# Fitting antibody loops to a phage protein

The starting design is an antibody Fv, a heavy and a light variable domain, set against a viral phage protein.

Target: MQVIKIEYEVTDHKLGGNYHFTEIAANVDAAVAYLEKNFTGLVDVTTDTVDYSDNPPVRVYHHTKERVDEDGDWDYPRETKIELYFEEVIE

Starting design: VH: EVKLLESGPGLVQPSQTLSLTCTVSGFPPPLYYDSWVRQPPGKGLEWIAAIYFNGKTEYNSALKSRLSINRDTSKSQVFLKMNSLQTEDTAIYFCTRVNLETDISYWGPGTMVTVSS VL: DIQMTQSPPSLSASLGDKVTITCQASQDIYKDLAWYQQKPGKAPRQLIRYASSSNLGTPSRFSGSGSGRDFSFSISNVASEDIASYYCLQDNHGYTFGAGTKLEIK

Numbering runs sequentially along each chain; binder residues are marked heavy or light. CDR-H1 rests against the target's helix at Y34 and N38 and its strands around F21. CDR-H2 covers target L15 and Y19, CDR-H3 reaches K65 and R78, and the light chain meets the target loop around V68.

Every structure and binding effect here is computed, with nothing measured experimentally. Each mutant is compared with the parent, the best design so far.

## CDR-H1 and its neighbours

What happens with heavy F27→L and light Q27→H?

Result: Predicted affinity rises, and this mutant becomes the parent. In CDR-H1, leucine keeps target Y34 but gives up E23. In CDR-L1, histidine loses the hydrogen bond to target E70's backbone. These losses do not explain the gain.

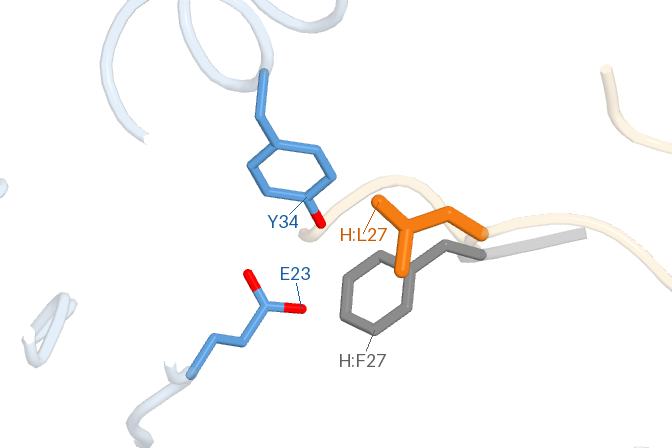
Heavy F27→L beside target E23 and Y34, with the old side chain gray, the new one orange and target residues blue. The close-ups each come from a single predicted structure, whose polar contacts are dashed; the description keeps to bonds found in a majority of the models.

How do heavy L27→M and L31→Y fare?

Result: Predicted affinity falls sharply. Methionine loses target Y34. Tyrosine keeps V10 and F21, adds L15 and R78, and hydrogen-bonds to D12, but the binder shifts and CDR-H1 loses helix contacts. The larger ring may fit only at its neighbours' expense.

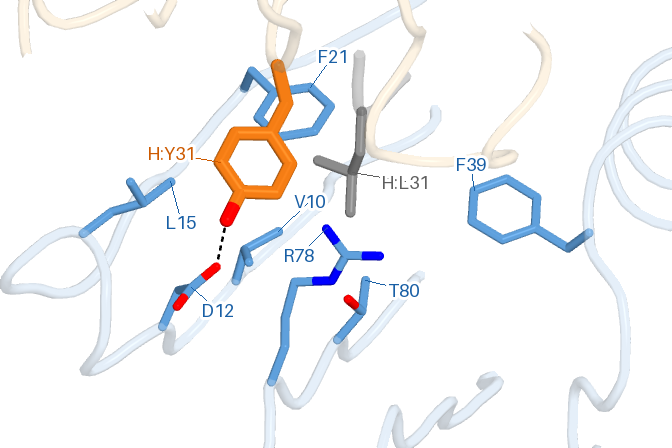
Heavy L31→Y among target V10, D12, L15, F21 and R78.

What about heavy Y52→F with light D28→N?

Result: Predicted affinity hardly changes, so the parent stays. Phenylalanine in CDR-H2 still touches target L15, suggesting the hydroxyl is dispensable. Asparagine in CDR-L1 trades contact with target G72 for a hydrogen bond to D69.

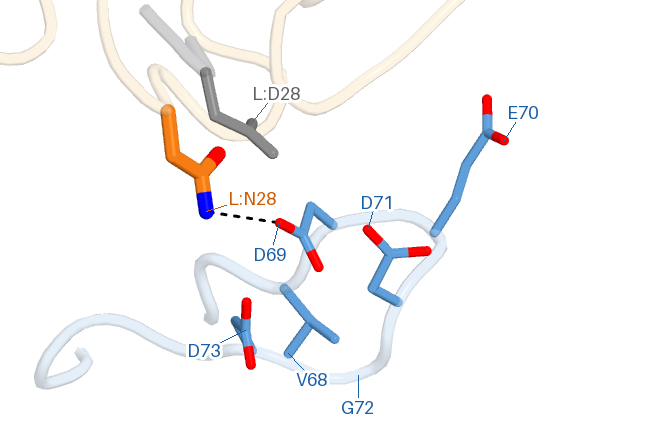
Light D28→N along the target loop from V68 to D73.

## The target's helix and strands

What do heavy P30→L, N99→D and L100→F do together?

Result: There is a large fall in predicted affinity. The proline nestled among target Y8, F21, Y34, N38 and F39; leucine reaches only F21 and E23. In CDR-H3, aspartate loses the hydrogen bond to target N38, while phenylalanine lies against L15 and R78 but loses a backbone bond to K65. The binder shifts, and no single replacement can be blamed.

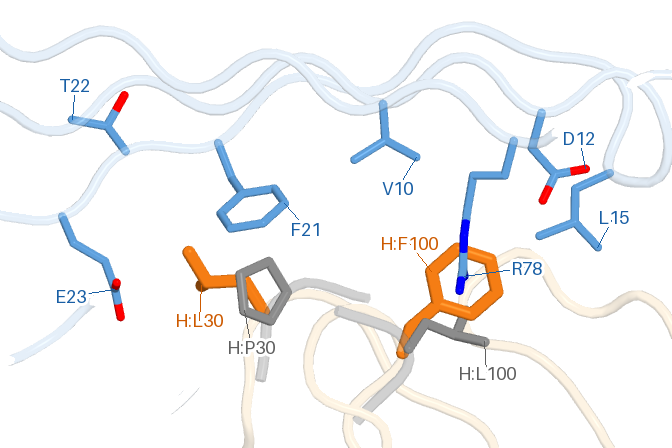
Heavy P30→L and L100→F near target L15, F21, E23 and R78, with the old binder overlaid on the new pose.

How does CDR-H3 take heavy E101→Q and T102→S?

Result: Predicted affinity falls. Glutamine loses the salt bridge to target R78 and hydrogen bonds to H63 and K65, settling against Y8, F21 and F39 as the binder moves. Serine still touches target N38. An acid may suit this basic neighbourhood better than an amide.

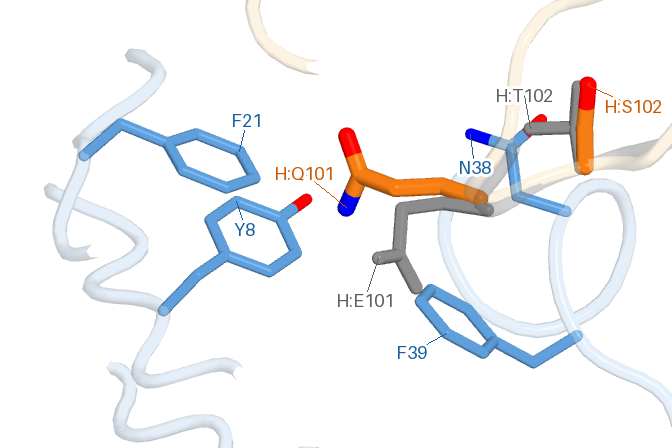
Heavy E101→Q and T102→S by target Y8, F21, N38 and F39, with the old binder overlaid on the new pose.

What follows from heavy L27→M, P30→M and N54→G?

Result: Predicted affinity falls steeply, and no reliable binding arrangement emerges. The original residues touched target Y34, the aromatic cluster around F21, and Y19, respectively. Removing a proline and adding a glycine may loosen both CDR-H1 and CDR-H2.

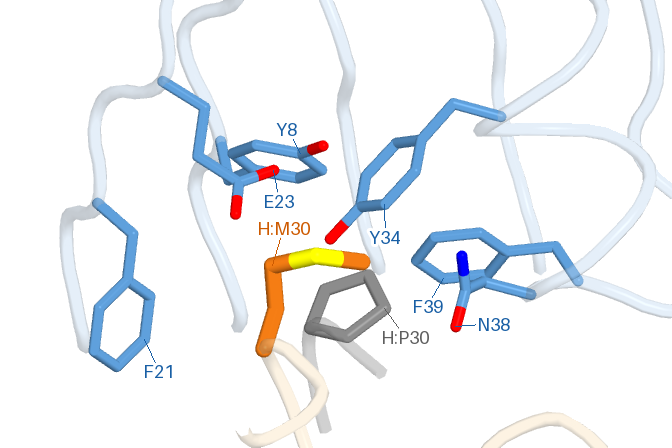
Heavy P30→M near target Y8, F21, Y34, N38 and F39.

And heavy P30→N with L31→Y?

Result: Predicted affinity is much lower. Asparagine retains only target F21, tyrosine adds Y19 to V10 and F21, and CDR-H1 slips off the helix. Proline's compact, nonpolar ring probably fits the aromatic cluster better, although the tyrosine could also be responsible.

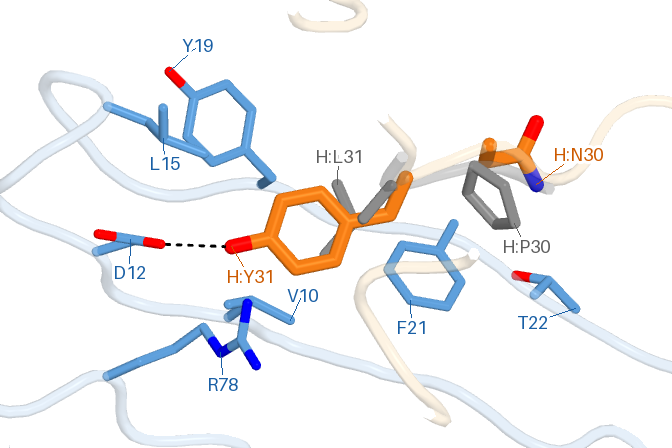
Heavy P30→N and L31→Y near target V10, Y19 and F21, with the old binder overlaid on the new pose.

## The target loops on either side

What comes of heavy N99→L and light Y30→R?

Result: This pair brings a large predicted fall. Leucine cannot make asparagine's hydrogen bond to target N38. In CDR-L1, tyrosine lay against target R67 and V68, whereas arginine only grazes that loop. CDR-H1 again loses helix contacts, though it is unchanged.

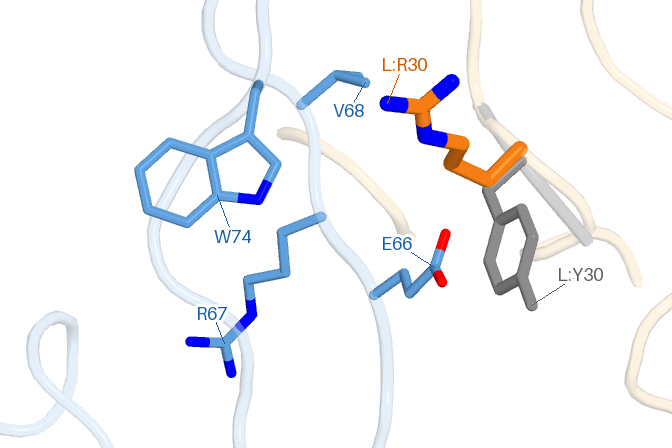
Light Y30→R by target E66, R67, V68 and W74, with the old binder overlaid on the new pose.

How do heavy F53→L and light D28→V compare with the parent?

Result: Predicted affinity falls far below it. Leucine in CDR-H2 touches target Y19 and F21 instead of L15, and neighbouring heavy N54 loses its hydrogen bond to Y19. Valine loses target G72. Either replacement could account for the drop.

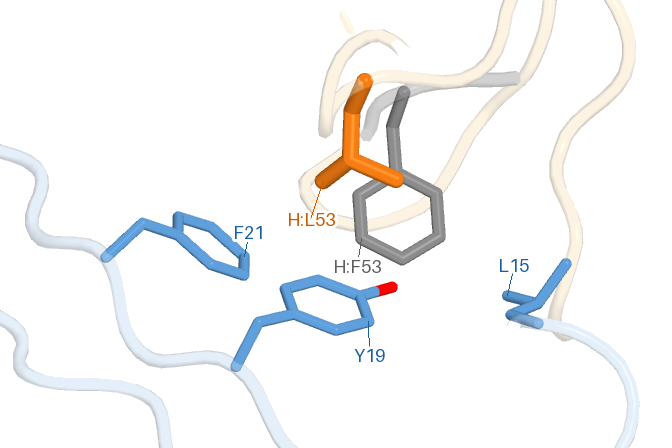
Heavy F53→L among target L15, Y19 and F21.

What happens with light D32→Y and D91→S?

Result: Predicted affinity rises, giving a new parent. Neither aspartate had a lasting target contact, and the serine in CDR-L3 has none. Tyrosine in CDR-L1 now lies along target K65, E66 and R67 and hydrogen-bonds to E66's backbone. That is a plausible source of the gain, though shedding negative charge near an acidic target loop may also help.

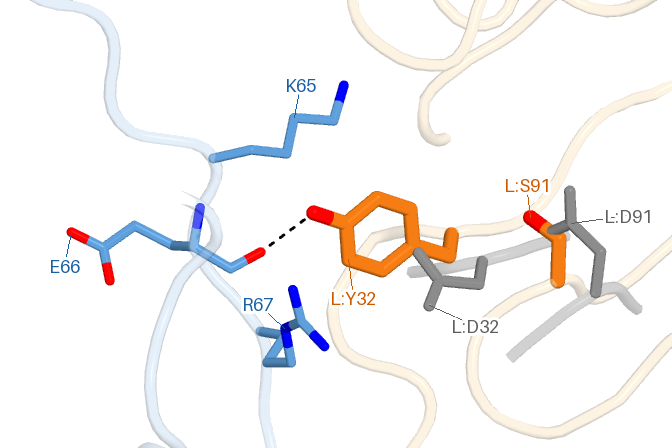
Light D32→Y and D91→S with target K65, E66 and R67.

What about heavy N54→A with light Y30→K?

Result: Predicted affinity falls. Alanine still touches target Y19 but loses the hydrogen bonds to it and to L15's backbone. Lysine gives up tyrosine's contacts with target V68 and W74, and the binder shifts. A flexible chain seems a poor substitute for that broad ring.

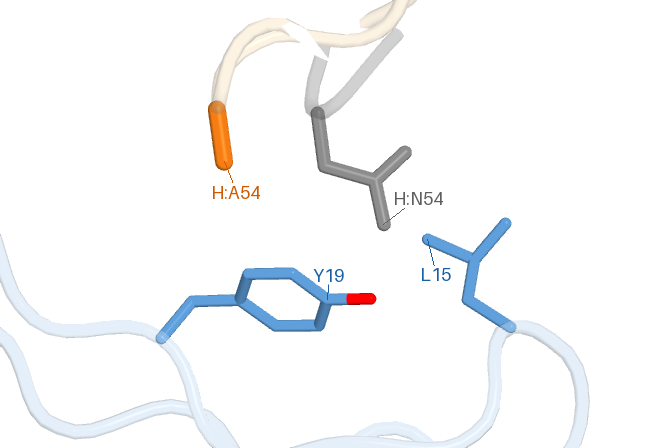
Heavy N54→A beside target L15 and Y19.

## The third loops and nearby contacts

How do heavy N99→H and light N92→F fare?

Result: Predicted affinity drops heavily. Histidine loses the hydrogen bonds to target N38's side chain and backbone. Phenylalanine in CDR-L3 exchanges hydrogen bonds to target K14 and V68 for contact with E66, R67 and V68. The binder shifts, perhaps because both rings are too bulky for these sites.

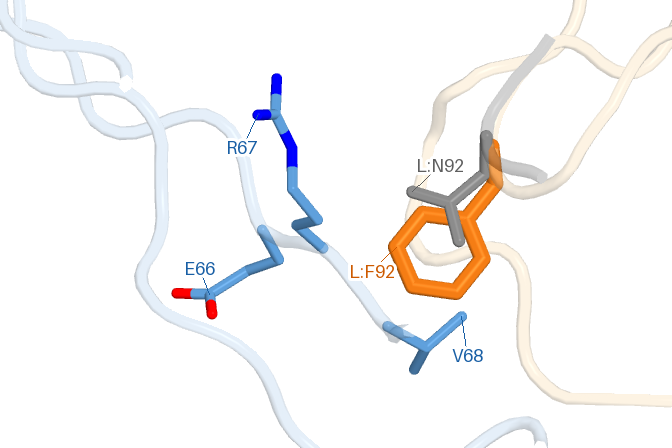
Light N92→F against target E66, R67 and V68, with the old binder overlaid on the new pose.

What do heavy K56→N and E101→D change?

Result: Predicted affinity stays about level, and the parent is kept. Asparagine in CDR-H2 bonds to the backbone of target L15 instead of K14. Aspartate keeps target F39, H63 and the backbone bond to K65, but loses the H63 hydrogen bond and R78 salt bridge. That bridge therefore looks dispensable here.

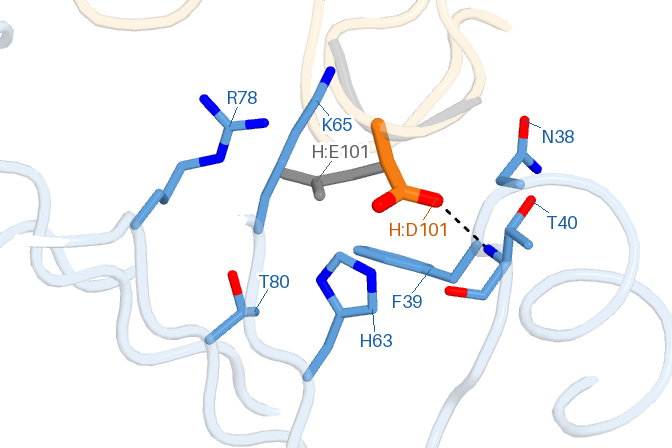
Heavy E101→D near target F39, H63, K65 and R78.

What is the effect of light D28→A and Y30→H?

Result: A fall in predicted affinity. Alanine loses contact with target V68, E70 and G72. Histidine leaves V68 and W74 to hydrogen-bond with target D69 and D73. The new polar contacts apparently do not repay what CDR-L1 gives up.

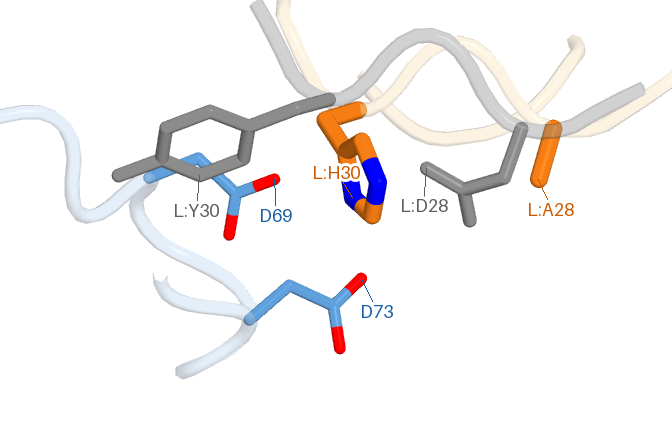
Light D28→A and Y30→H by target D69 and D73, with the old binder overlaid on the new pose.

## CDR-H2 and the adjoining loops

What happens with heavy K56→I, V98→T and I104→V?

Result: Predicted affinity rises, and this mutant takes over as parent. Isoleucine keeps target L15, a suitably nonpolar partner, but loses the hydrogen bond to K14's backbone. Nearby, heavy F53 leaves L15 for Y19. The CDR-H3 positions make no lasting target contact before or after, so the source of the gain is unclear.

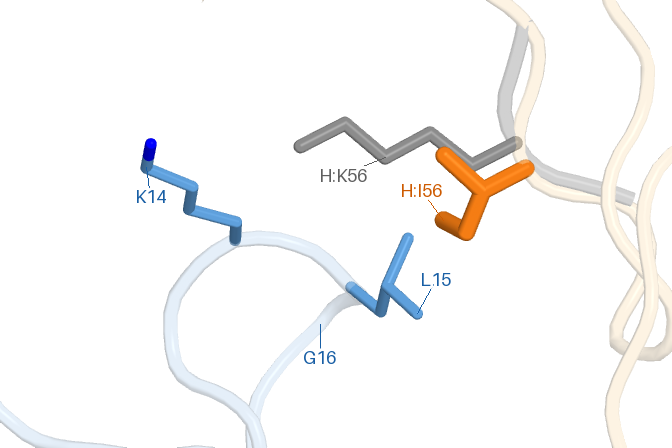
Heavy K56→I beside target K14, L15 and G16.

How about heavy F53→M with N99→Y?

Result: Predicted affinity falls a long way, with no dependable docking arrangement. The mutant removes the ring lying against target Y19 and F21 and the small amide bonded to N38. Both may help hold the binder in place.

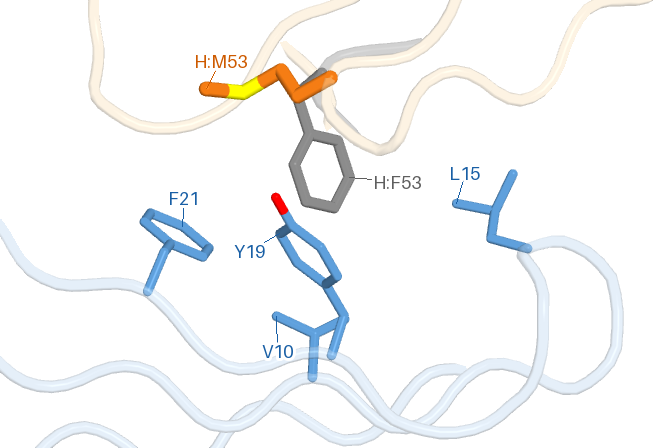
Heavy F53→M near target V10, L15, Y19 and F21, with the mutant overlaid on the earlier design's pose.

What do heavy P28→M, P29→L and F53→K do?

Result: Predicted affinity plunges, and the binder's placement is again uncertain. The prolines supplied a backbone hydrogen bond to target Y34 and contact with N38. Replacing them may relax CDR-H1, while lysine brings charge to a site facing target Y19 and F21.

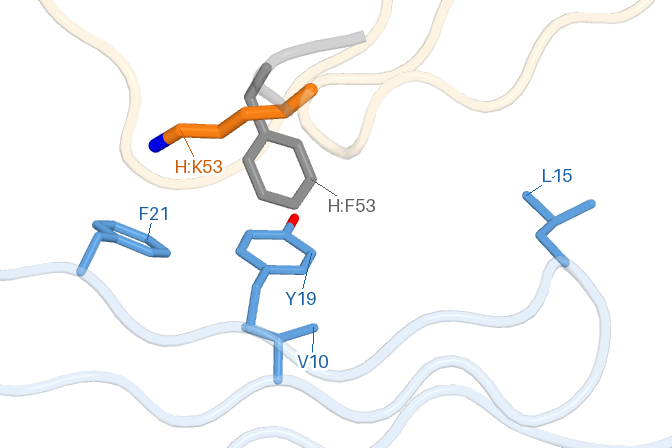
Heavy F53→K near target V10, L15, Y19 and F21.

## What this target wants

The best design carries heavy F27→L, K56→I, V98→T and I104→V, plus light Q27→H, D32→Y and D91→S. Its predicted affinity is far above the start's, and its interface is modelled with confidence.

Final design: VH: EVKLLESGPGLVQPSQTLSLTCTVSGLPPPLYYDSWVRQPPGKGLEWIAAIYFNGITEYNSALKSRLSINRDTSKSQVFLKMNSLQTEDTAIYFCTRTNLETDVSYWGPGTMVTVSS VL: DIQMTQSPPSLSASLGDKVTITCQASHDIYKYLAWYQQKPGKAPRQLIRYASSSNLGTPSRFSGSGSGRDFSFSISNVASEDIASYYCLQSNHGYTFGAGTKLEIK

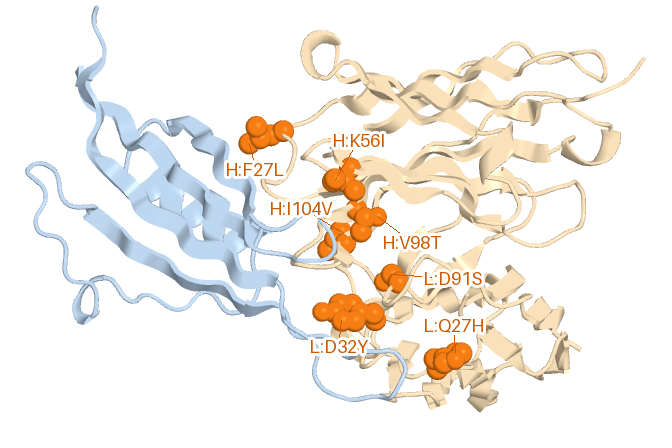
The final complex, with the target pale blue, the binder pale orange and side chains that differ from the start as orange spheres.

Because replacements came in groups, individual preferences remain inferences. The predictions favor a proline-rich CDR-H1, with heavy P30 in the target's aromatic cluster and heavy L31 against V10 and F21. They favor a small amide at heavy 99 for target N38, and an acid of either length at heavy 101 near H63 and K65.

In CDR-H2, they favor heavy F53 against target Y19 and F21, a hydrogen-bonding heavy N54, and nonpolar contact with L15. On the light chain, they favor tyrosines at 30 and 32 along the target's K65 to W74 stretch, aspartate or asparagine at 28, and asparagine at 92.

They disfavor replacing the CDR-H1 prolines, heavy F53, heavy N99 or light Y30, and adding bulk at heavy 31 or light 92. Above all, avoid new contacts that come at the cost of CDR-H1's hold on the target helix.